# Minibinder variants against a Flavobacteriaceae nicotinate-nucleotide adenylyltransferase

A phenylalanine on a β-strand, contacted through both its backbone and its ring, marks the binding site on this nicotinate-nucleotide adenylyltransferase from Flavobacteriaceae. All structures and binding outcomes here are computed predictions, with no measurements behind them.

Target sequence: MRKWMFGLLFIGLASLTFAQDRPKEDVRTVELEGVILTSPNYEYLAEVQDAASSKIVKKLERDAASFDIKESPMYNKIDKAYEVFFSNSKGKIVATYDENGKILSAFEKFGDIVVPDPIRNTVVQAYPDWKMNSNKYLVTYYHDKGAKKVYHFQLEKNNKKKNLKMTWEGLPL

Starting 70-residue minibinder: MDYTKVIVVSKGPDGKYIVQLMIKDDDDEDKIYRYSLEIPEGVDKNDIKAVLAWAEEQAEKIIAELRAAQ

A model of the two together, with the target as the first chain:
């Protein structure tokens, strides 16, 4: 089995468990948490991620937020922006990073994901006898404007189809 | 098994696109596979849409091989 594996970030943590001499090693544990808090892209996650969203959406958003363009072999000091494409079985994120690794913008599109209960309940109440055939979830993020989130649904009843567009608040449009 | 595809696109010294592919195993955060993609002669290296479509196709082939090895 020929696999190319790059275990970029995990080696250092394993060596901490036996720091005998505690020169400040309880402190090192706290500092690992602090490093996470200084991520340039925690603001992206704060704007786009929602506890009620599908796990597969949140996972890809975390992948985009944690991506370190500076450690990429493609990184150079000439380019001012880098476009990175993330995708999985349900959708994709196109994120644009500046030279420091901050997400300047991101566009997300997911299909046929688990719909958050507040949004699903709103649709069921408005259209109680309609079947939900499909959904799309779209997110547009700009670092200076925040995020806009939209669900699109196709509903069907007796071979008639209806398309709905709803904001994150789960309101029919 | 589910995989996340990451395609990193940048311009090389000659102004043409260079791509790197990273495939992450969604079920095992320690498994990250990195590939340097050599763009074949039939793909226009100056056309970002063509490069991305080709890279996506390679990623799907690799994922299929990873699944078959399970």
């Amino acid at each position: 089995m020929r696999k190319w594996m790059f275990g970029l970030l995990f080696i250092g943590l394993a060596s901490l468990t036996f720091a005998q001499d505690r020169p400040k090693e309880d402190v090192r544990t706290v500092e690992l948490e602090g490093v996470i808090l200084t991520s340039p892209n925690y603001e992206y996650l704060a704007e786009v991620q929602d506890a009620a969203s599908s796990k597969i959406v949140k996972k890809l958003e975390r992948d985009a937020a944690s991506f370190d363009i500076k450690e990429s072999p493609m990184y150079n000091k000439i380019d001012k922006a880098y476009e990175v494409f993330f995708s999985n079985s349900k959708g994709k994120i196109v994120a644009t990073y500046d030279e420091n690794g901050k997400i300047l913008s991101a566009f997300e599109k997911f299909g046929d994901i688990v719909v958050p209960d507040p949004i699903r309940n709103t649709v069921v109440q408005a259209y109680p006898d309609w079947k939900m055939n499909s959904n799309k979830y779209l997110v547009t993020y700009y670092h200076d404007k925040g995020a806009k989130k939209v669900y699109h649904f196709q509903l069907e009843k007796n071979n008639k189809k209806k398309n709905l567009k709803m904001t994150w608040e789960g309101l029919p449009l | 098994m589910d995989y996340t595809k990451v395609i990193v696109v940048s311009k090389g010294p000659d102004g043409k696109y260079i791509v790197q592919l990273m495939i992450k195993d969604d079920d095992d955060e320690d498994k990250i596979y990195r590939y340097s993609l050599e763009i074949p002669e039939g793909v226009d290296k100056n056309d970002i849409k063509a490069v991305l479509a080709w890279a996506e196709e390679q990623a799907e082939k690799i994922i299929a091989e990873l699944r078959a090895a399970q």

The binder's first strand pairs with the target strand through backbone hydrogen bonds from I7 to that phenylalanine, F85, and from K5 to target S87. Binder V6, V8 and M22 cover a hydrophobic patch formed by target F67, M74, V84 and F86. Binder K24 and D26 form salt bridges with target D63 and K59, respectively. Each variant is made from and compared with the template, the best design so far.

(1) Engineered into the template, K5F/E56S loosens predicted binding. Both original residues engage target S87, K5 from the first strand and E56 through a hydrogen bond from the helix. The variant cannot be placed reliably. Poorer polar complementarity around S87 is plausible, but neither mutation is isolated.

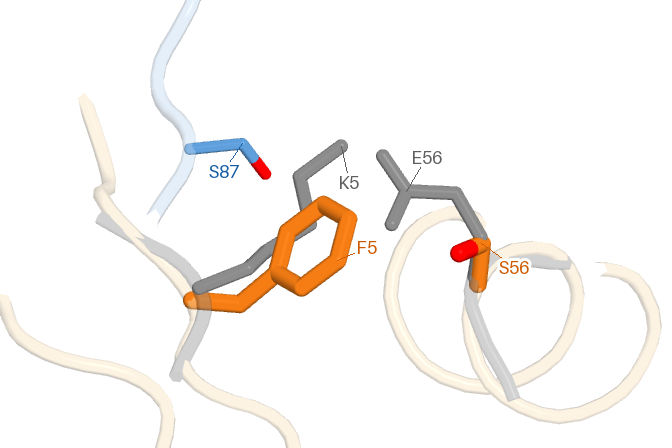
K5F/E56S near target S87, overlaid on the template's pose, with old side chains gray, new ones orange and target residues blue. Dashes in these pictures mark polar contacts in a single prediction; the text goes by what most predictions agree on, which may be fewer bonds.

(2) Versus the template, V6F/R34V is predicted to bind worse. Binder V6 rests against target F67 and F86, while R34 on the third strand has no stable target contact. No dependable pose emerges, though a phenyl ring may be too large for the space valine fills.

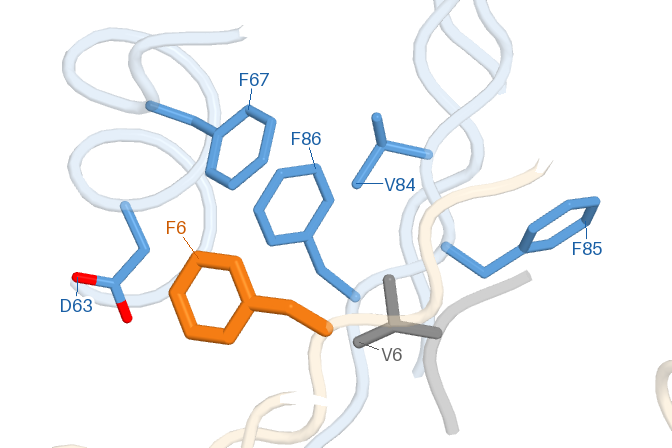
V6F with target D63, F67, V84, F85 and F86.

(3) Variant R34I/L66N behaves in the model as roughly equivalent to the template. Neither third-strand position 34 nor helix position 66 holds a target contact before or after, which may explain the tolerance. The binder shifts and its Q20 meets target P73, but the mutations are not retained.

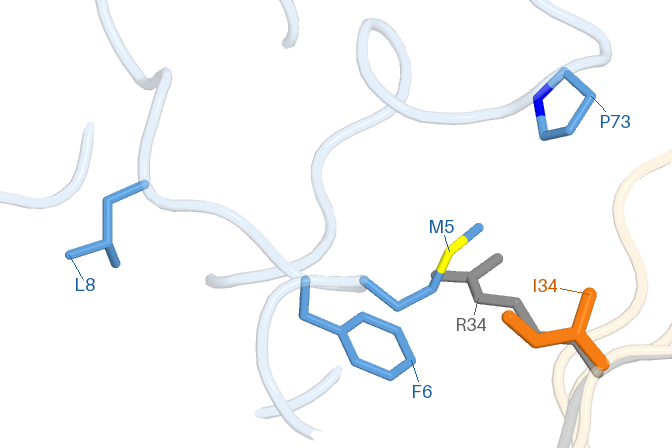
R34I with target M5, F6, L8 and P73.

(4) For I7D/R34F, the computed result is a large loss of binding relative to the template. Binder I7 pairs with the backbone of target F85, R34 lacks a steady partner, and the variant has no well-defined pose. Aspartate, charged and a poor strand former, may disrupt that pairing, although R34F could contribute.

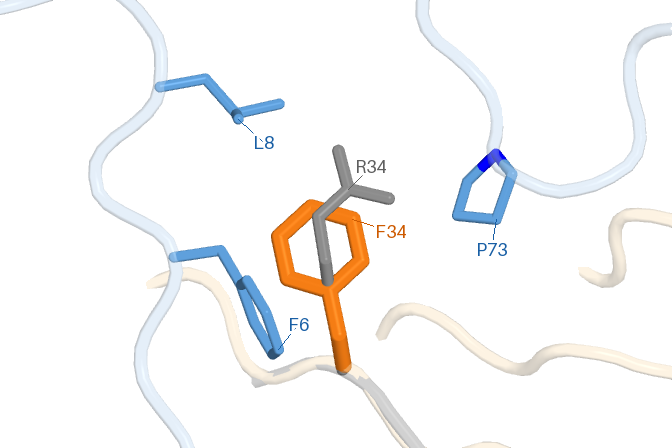
R34F, overlaid on the template's pose, with target F6, L8 and P73.

(5) Within the binder, V9L/I48R greatly increases predicted affinity. First-strand L9 keeps valine's contact with target F85 and adds a backbone hydrogen bond to target E83. On the helix, R48 forms a salt bridge with E83 where isoleucine had no stable contact. In the shifted pose, binder I7 also lies against F85 and Q20 reaches target S72 and P73, while T4 and K5 lose their packing against target L60 and S87. Longer strand pairing and the new charge pair may share the credit. This variant becomes the template.

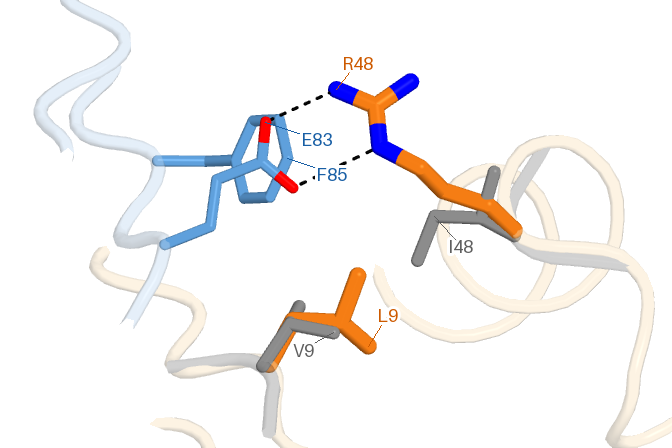
V9L/I48R with target E83 and F85, the old binder overlaid on the new pose.

(6) Consider T4H/L9V, which is expected to worsen binding sharply. In the template's first strand, T4 only grazes target residues including L60 and D63, while L9 engages target E83 and F85. The variant's placement is uncertain. Histidine may crowd the target helix, or the return to valine may weaken the hold on F85.

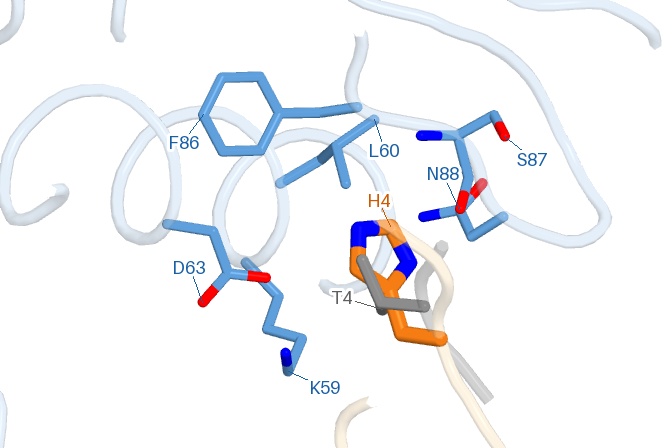
T4H, overlaid on the template's pose, with target K59, L60, D63 and F86 to N88.

(7) Introduced into the template, K5R/S10G tightens predicted binding. In the first strand, R5 keeps the backbone bond to target S87, while G10 gives up serine's hydrogen bond to target D79 and only brushes target M74. The binder moves, and its D2 now lies against target S89, hydrogen bonding to both backbone and side chain. This anchor may outweigh the further loss of bonds from L9 to target E83 and from Q20 to target S72. Both mutations are carried forward.

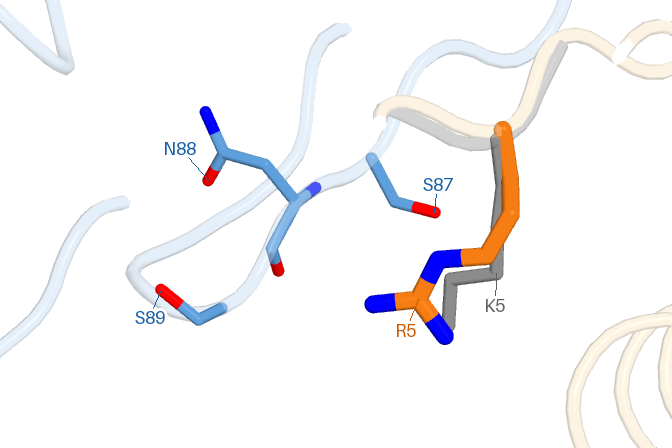
K5R with target S87, N88 and S89, the old binder overlaid on the new pose.

(8) Versus the template, Q20I/E29Y is predicted to bind about equally well. Second-strand I20 covers target P73 and M74 as glutamine does, and Y29 gives a previously unengaged loop position a contact with target K59. The shifted pose also links binder T4 to target D63 and E56 to target K92. These additions bring no evident benefit, and the template stands.

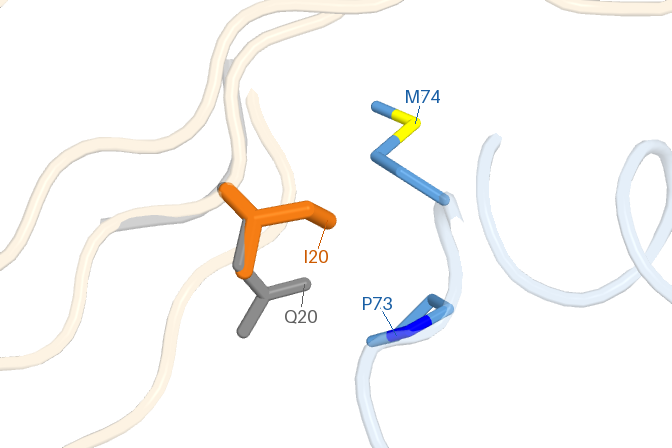
Q20I with target P73 and M74, the old binder overlaid on the new pose.

(9) Variant D30Y/I32G is modelled as a compromised binder. Loop residue D30 skims target D21, R22 and P23, whereas Y30 rests on target E31 in a shifted pose. Position 32 has no steady target contact either way. The contacts do not explain the loss, though glycine may destabilize the third strand.

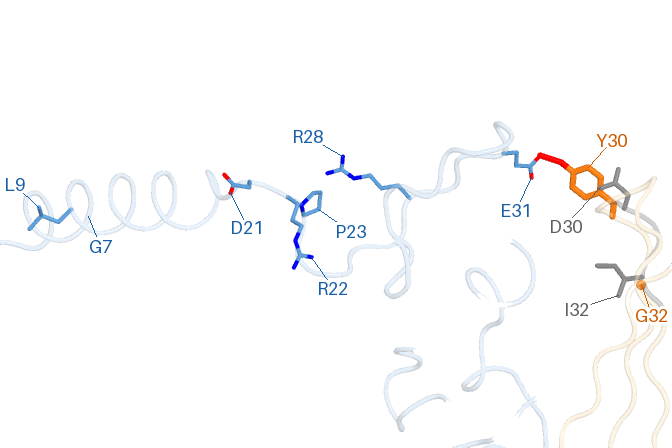
D30Y/I32G with target residues including D21, R22, P23 and E31.

(10) For R5Y/L9R, the predicted result is a loss of binding relative to the template. Y5 keeps the strand pairing with target S87 and adds a hydrogen bond and packing there, but the binder shifts and its D2 releases target S89. R9 loses leucine's contact with target F85 and scarcely reaches target M74. New contacts from binder R48 and E56 to target E83 and K92 apparently do not compensate.

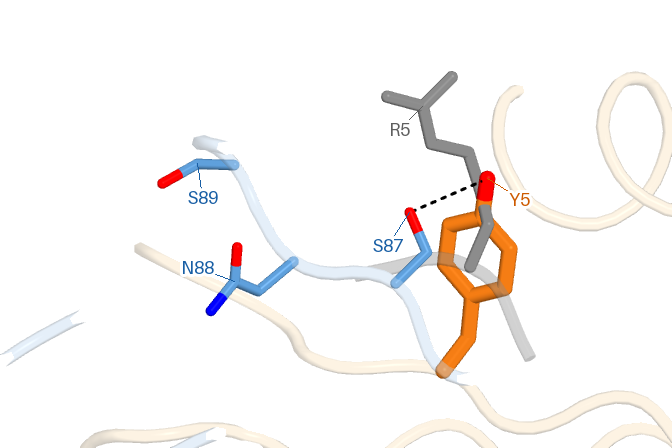
R5Y with target S87, N88 and S89.

(11) Within the binder, D2S/L52F greatly decreases computed affinity. Near the N-terminus, S2 keeps none of aspartate's contacts with target S89. Helix residue F52 touches target F85 as leucine does, but binder L9 loses that ring as the pose changes. The missing polar anchor, crowding around F85, or both may be responsible.

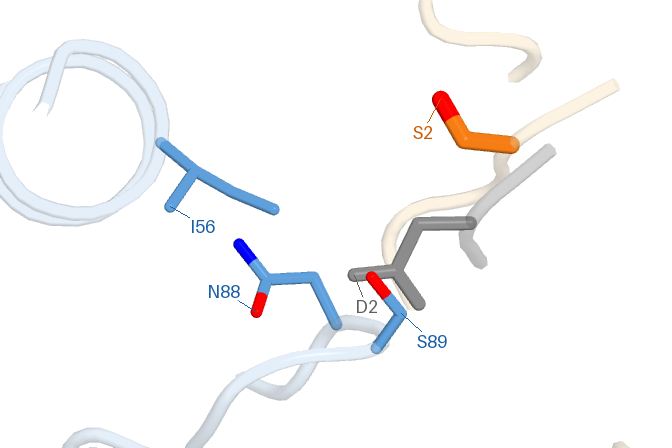
D2S with target I56, N88 and S89.

(12) Consider R5Y/L52E, which is predicted to worsen binding markedly. Y5 keeps the backbone bond to target S87 and leans against that residue, yet binder D2 again leaves target S89 in a shifted pose. E52 still contacts target F85, but a carboxylate probably suits an aromatic ring near target E83 less well than leucine does.

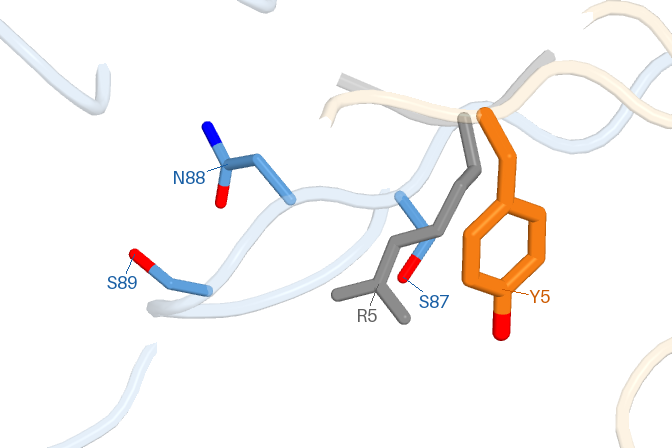
R5Y alongside target S87, N88 and S89.

(13) Engineered into the template, I18K/D30T tightens modelled binding. Second-strand K18 only grazes target M74, against which isoleucine packs, and loop residue T30 drops aspartate's faint contacts with target D21 to P23. The benefit may be indirect, since the repositioned binder gains a hydrogen bond from T4 to target D63 and packing of R5 against target N88. This variant becomes the template.

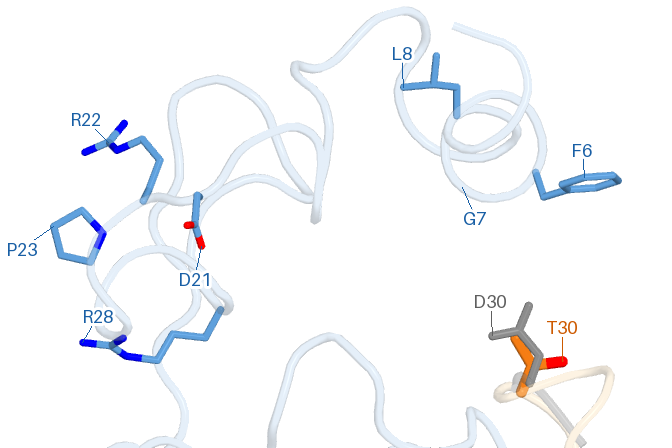
D30T with target residues including D21, R22, P23 and R28.

(14) Versus the template, S36V/L52V is expected to bind about as well. Third-strand position 36 goes from no stable contact to a light touch on target P73 and M74. V52 still meets target F85, suggesting that a smaller aliphatic group suffices. Binder V8 replaces M22 against target F67, and R5 lets go of target N88. The template is unchanged.

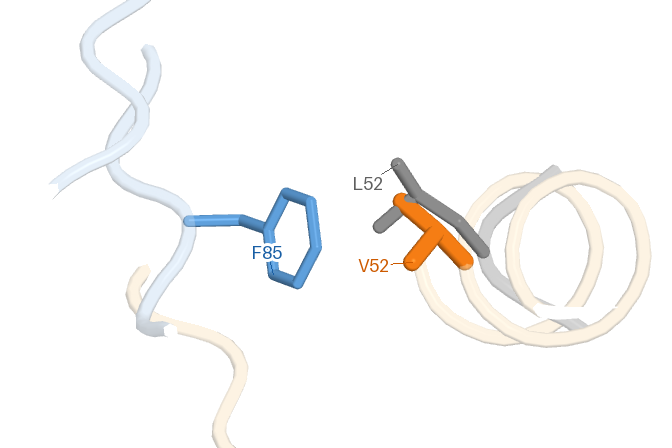
L52V with target F85.

(15) Variant P13R/L52K behaves in the prediction much like the template and is not adopted. Loop residue P13 has only a marginal contact with target P73, which R13 lacks. Despite a shift in pose, K52 preserves the packing against target F85, probably through its flexible methylene chain.

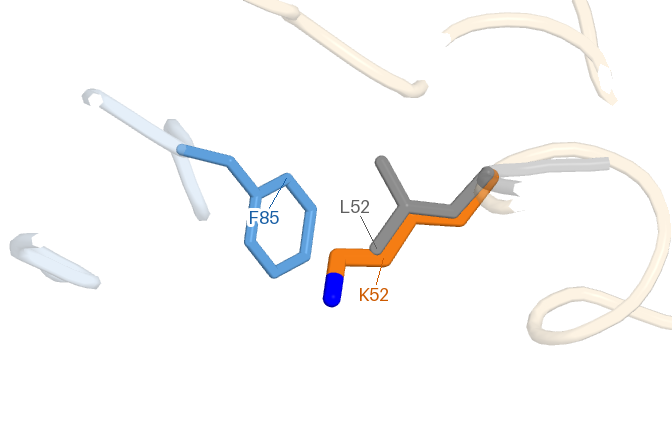
L52K with target F85, the old binder overlaid on the new pose.

(16) For R5L/L52F, the computed result is a large loss of binding. L5 stays paired with target S87 and packs there, but lacks arginine's hydrogen bond and packing with target N88. F52 spreads from target F85 onto E83, the pose moves, and binder D2 detaches from target S89. Lost polar contacts and excess bulk beside F85 are both plausible causes.

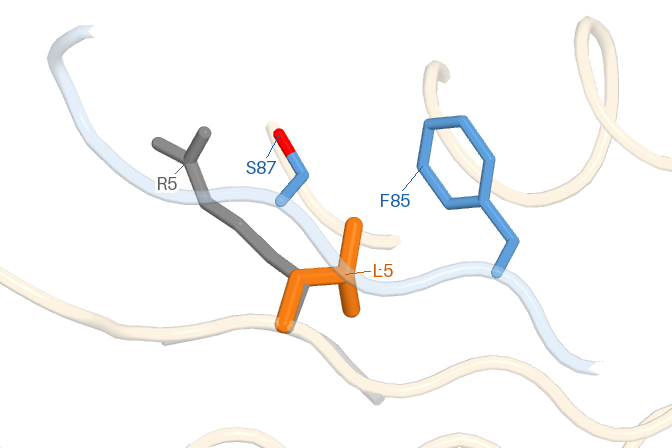
R5L with target F85 and S87, the old binder overlaid on the new pose.

(17) Within the binder, G10L/K18I strongly decreases predicted affinity. Both template residues lightly touch target M74. Afterwards L10 packs against it, I18 has no stable contact, and binder R5 loses its bond to the backbone of target N88. Because earlier templates accommodate I18, leucine's bulk may be what displaces the binder, although the mutations are not separated.

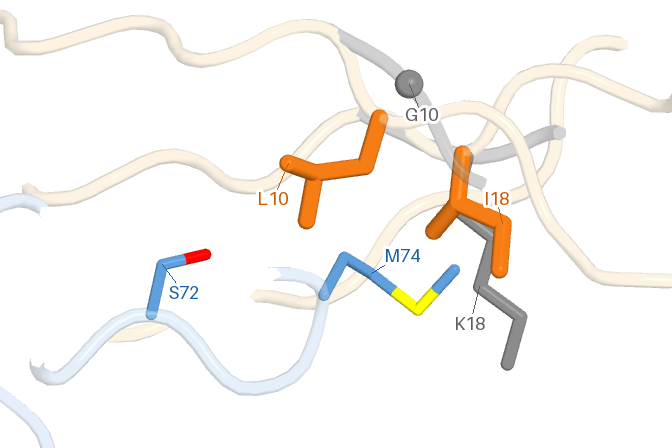
G10L/K18I with target S72 and M74, the old binder overlaid on the new pose.

(18) Consider Y3R/V19L, which is expected to worsen binding greatly. Before and after, first-strand position 3 only skirts target S87 and N88, as second-strand position 19 does target M74. In the shifted pose, binder Q20 loses M74 while K18 gains it. These contacts do not account for so large a loss, which might reflect disturbance of the binder's own fold.

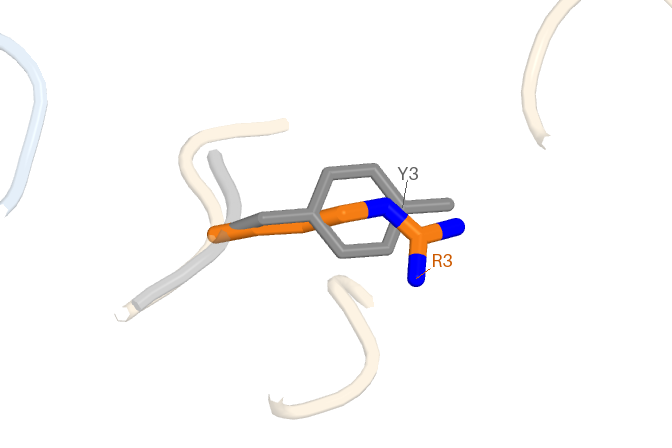
Y3R, the old binder overlaid on the new pose, with no target residue near enough to draw.

The best design is variant 13, which carries K5R/V9L/S10G/I18K/D30T/I48R. It is predicted to bind far better than the starting design, and its interface is modelled with confidence.

Final sequence: MDYTRVIVLGKGPDGKYKVQLMIKDDDDETKIYRYSLEIPEGVDKNDRKAVLAWAEEQAEKIIAELRAAQ

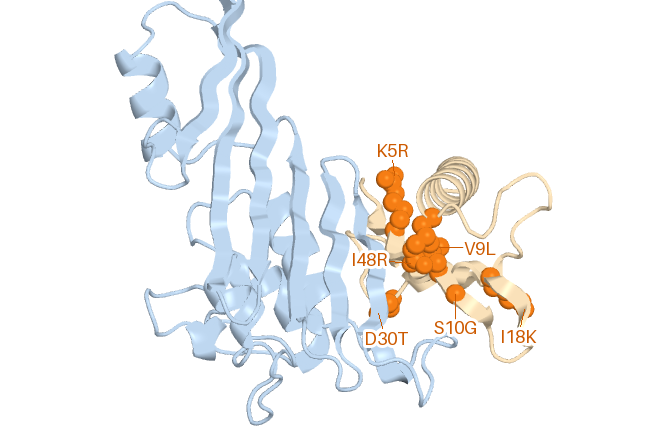
The final complex, with the target pale blue, the binder pale orange and side chains that differ from the start as orange spheres.

The predictions favor a binder strand that pairs with target F85 and S87 through positions 7 and 5. Compact hydrophobic residues V6 and V8, supported by Q20 and M22, cover the target patch around F67, M74, V84 and F86. Binder I7, L9 and L52 surround the F85 ring with aliphatic side chains, and valine or lysine is also tolerated at 52. Polar contacts flank this core: binder R48 with target E83 at one end, and binder D2 and R5 with target S89 and N88 at the other. Binder T4, K24 and D26 engage D63 and K59 on the target helix, and position 10 appears best kept small.

The predictions disfavor aromatic residues or leucine at binder position 5, serine at 2, phenylalanine at 6, charge at 7 or 9, bulk at 10, and phenylalanine or glutamate at 52. They also advise against T4H/L9V, D30Y/I32G and Y3R/V19L. Since every variant carries two mutations, each single-position preference remains an inference.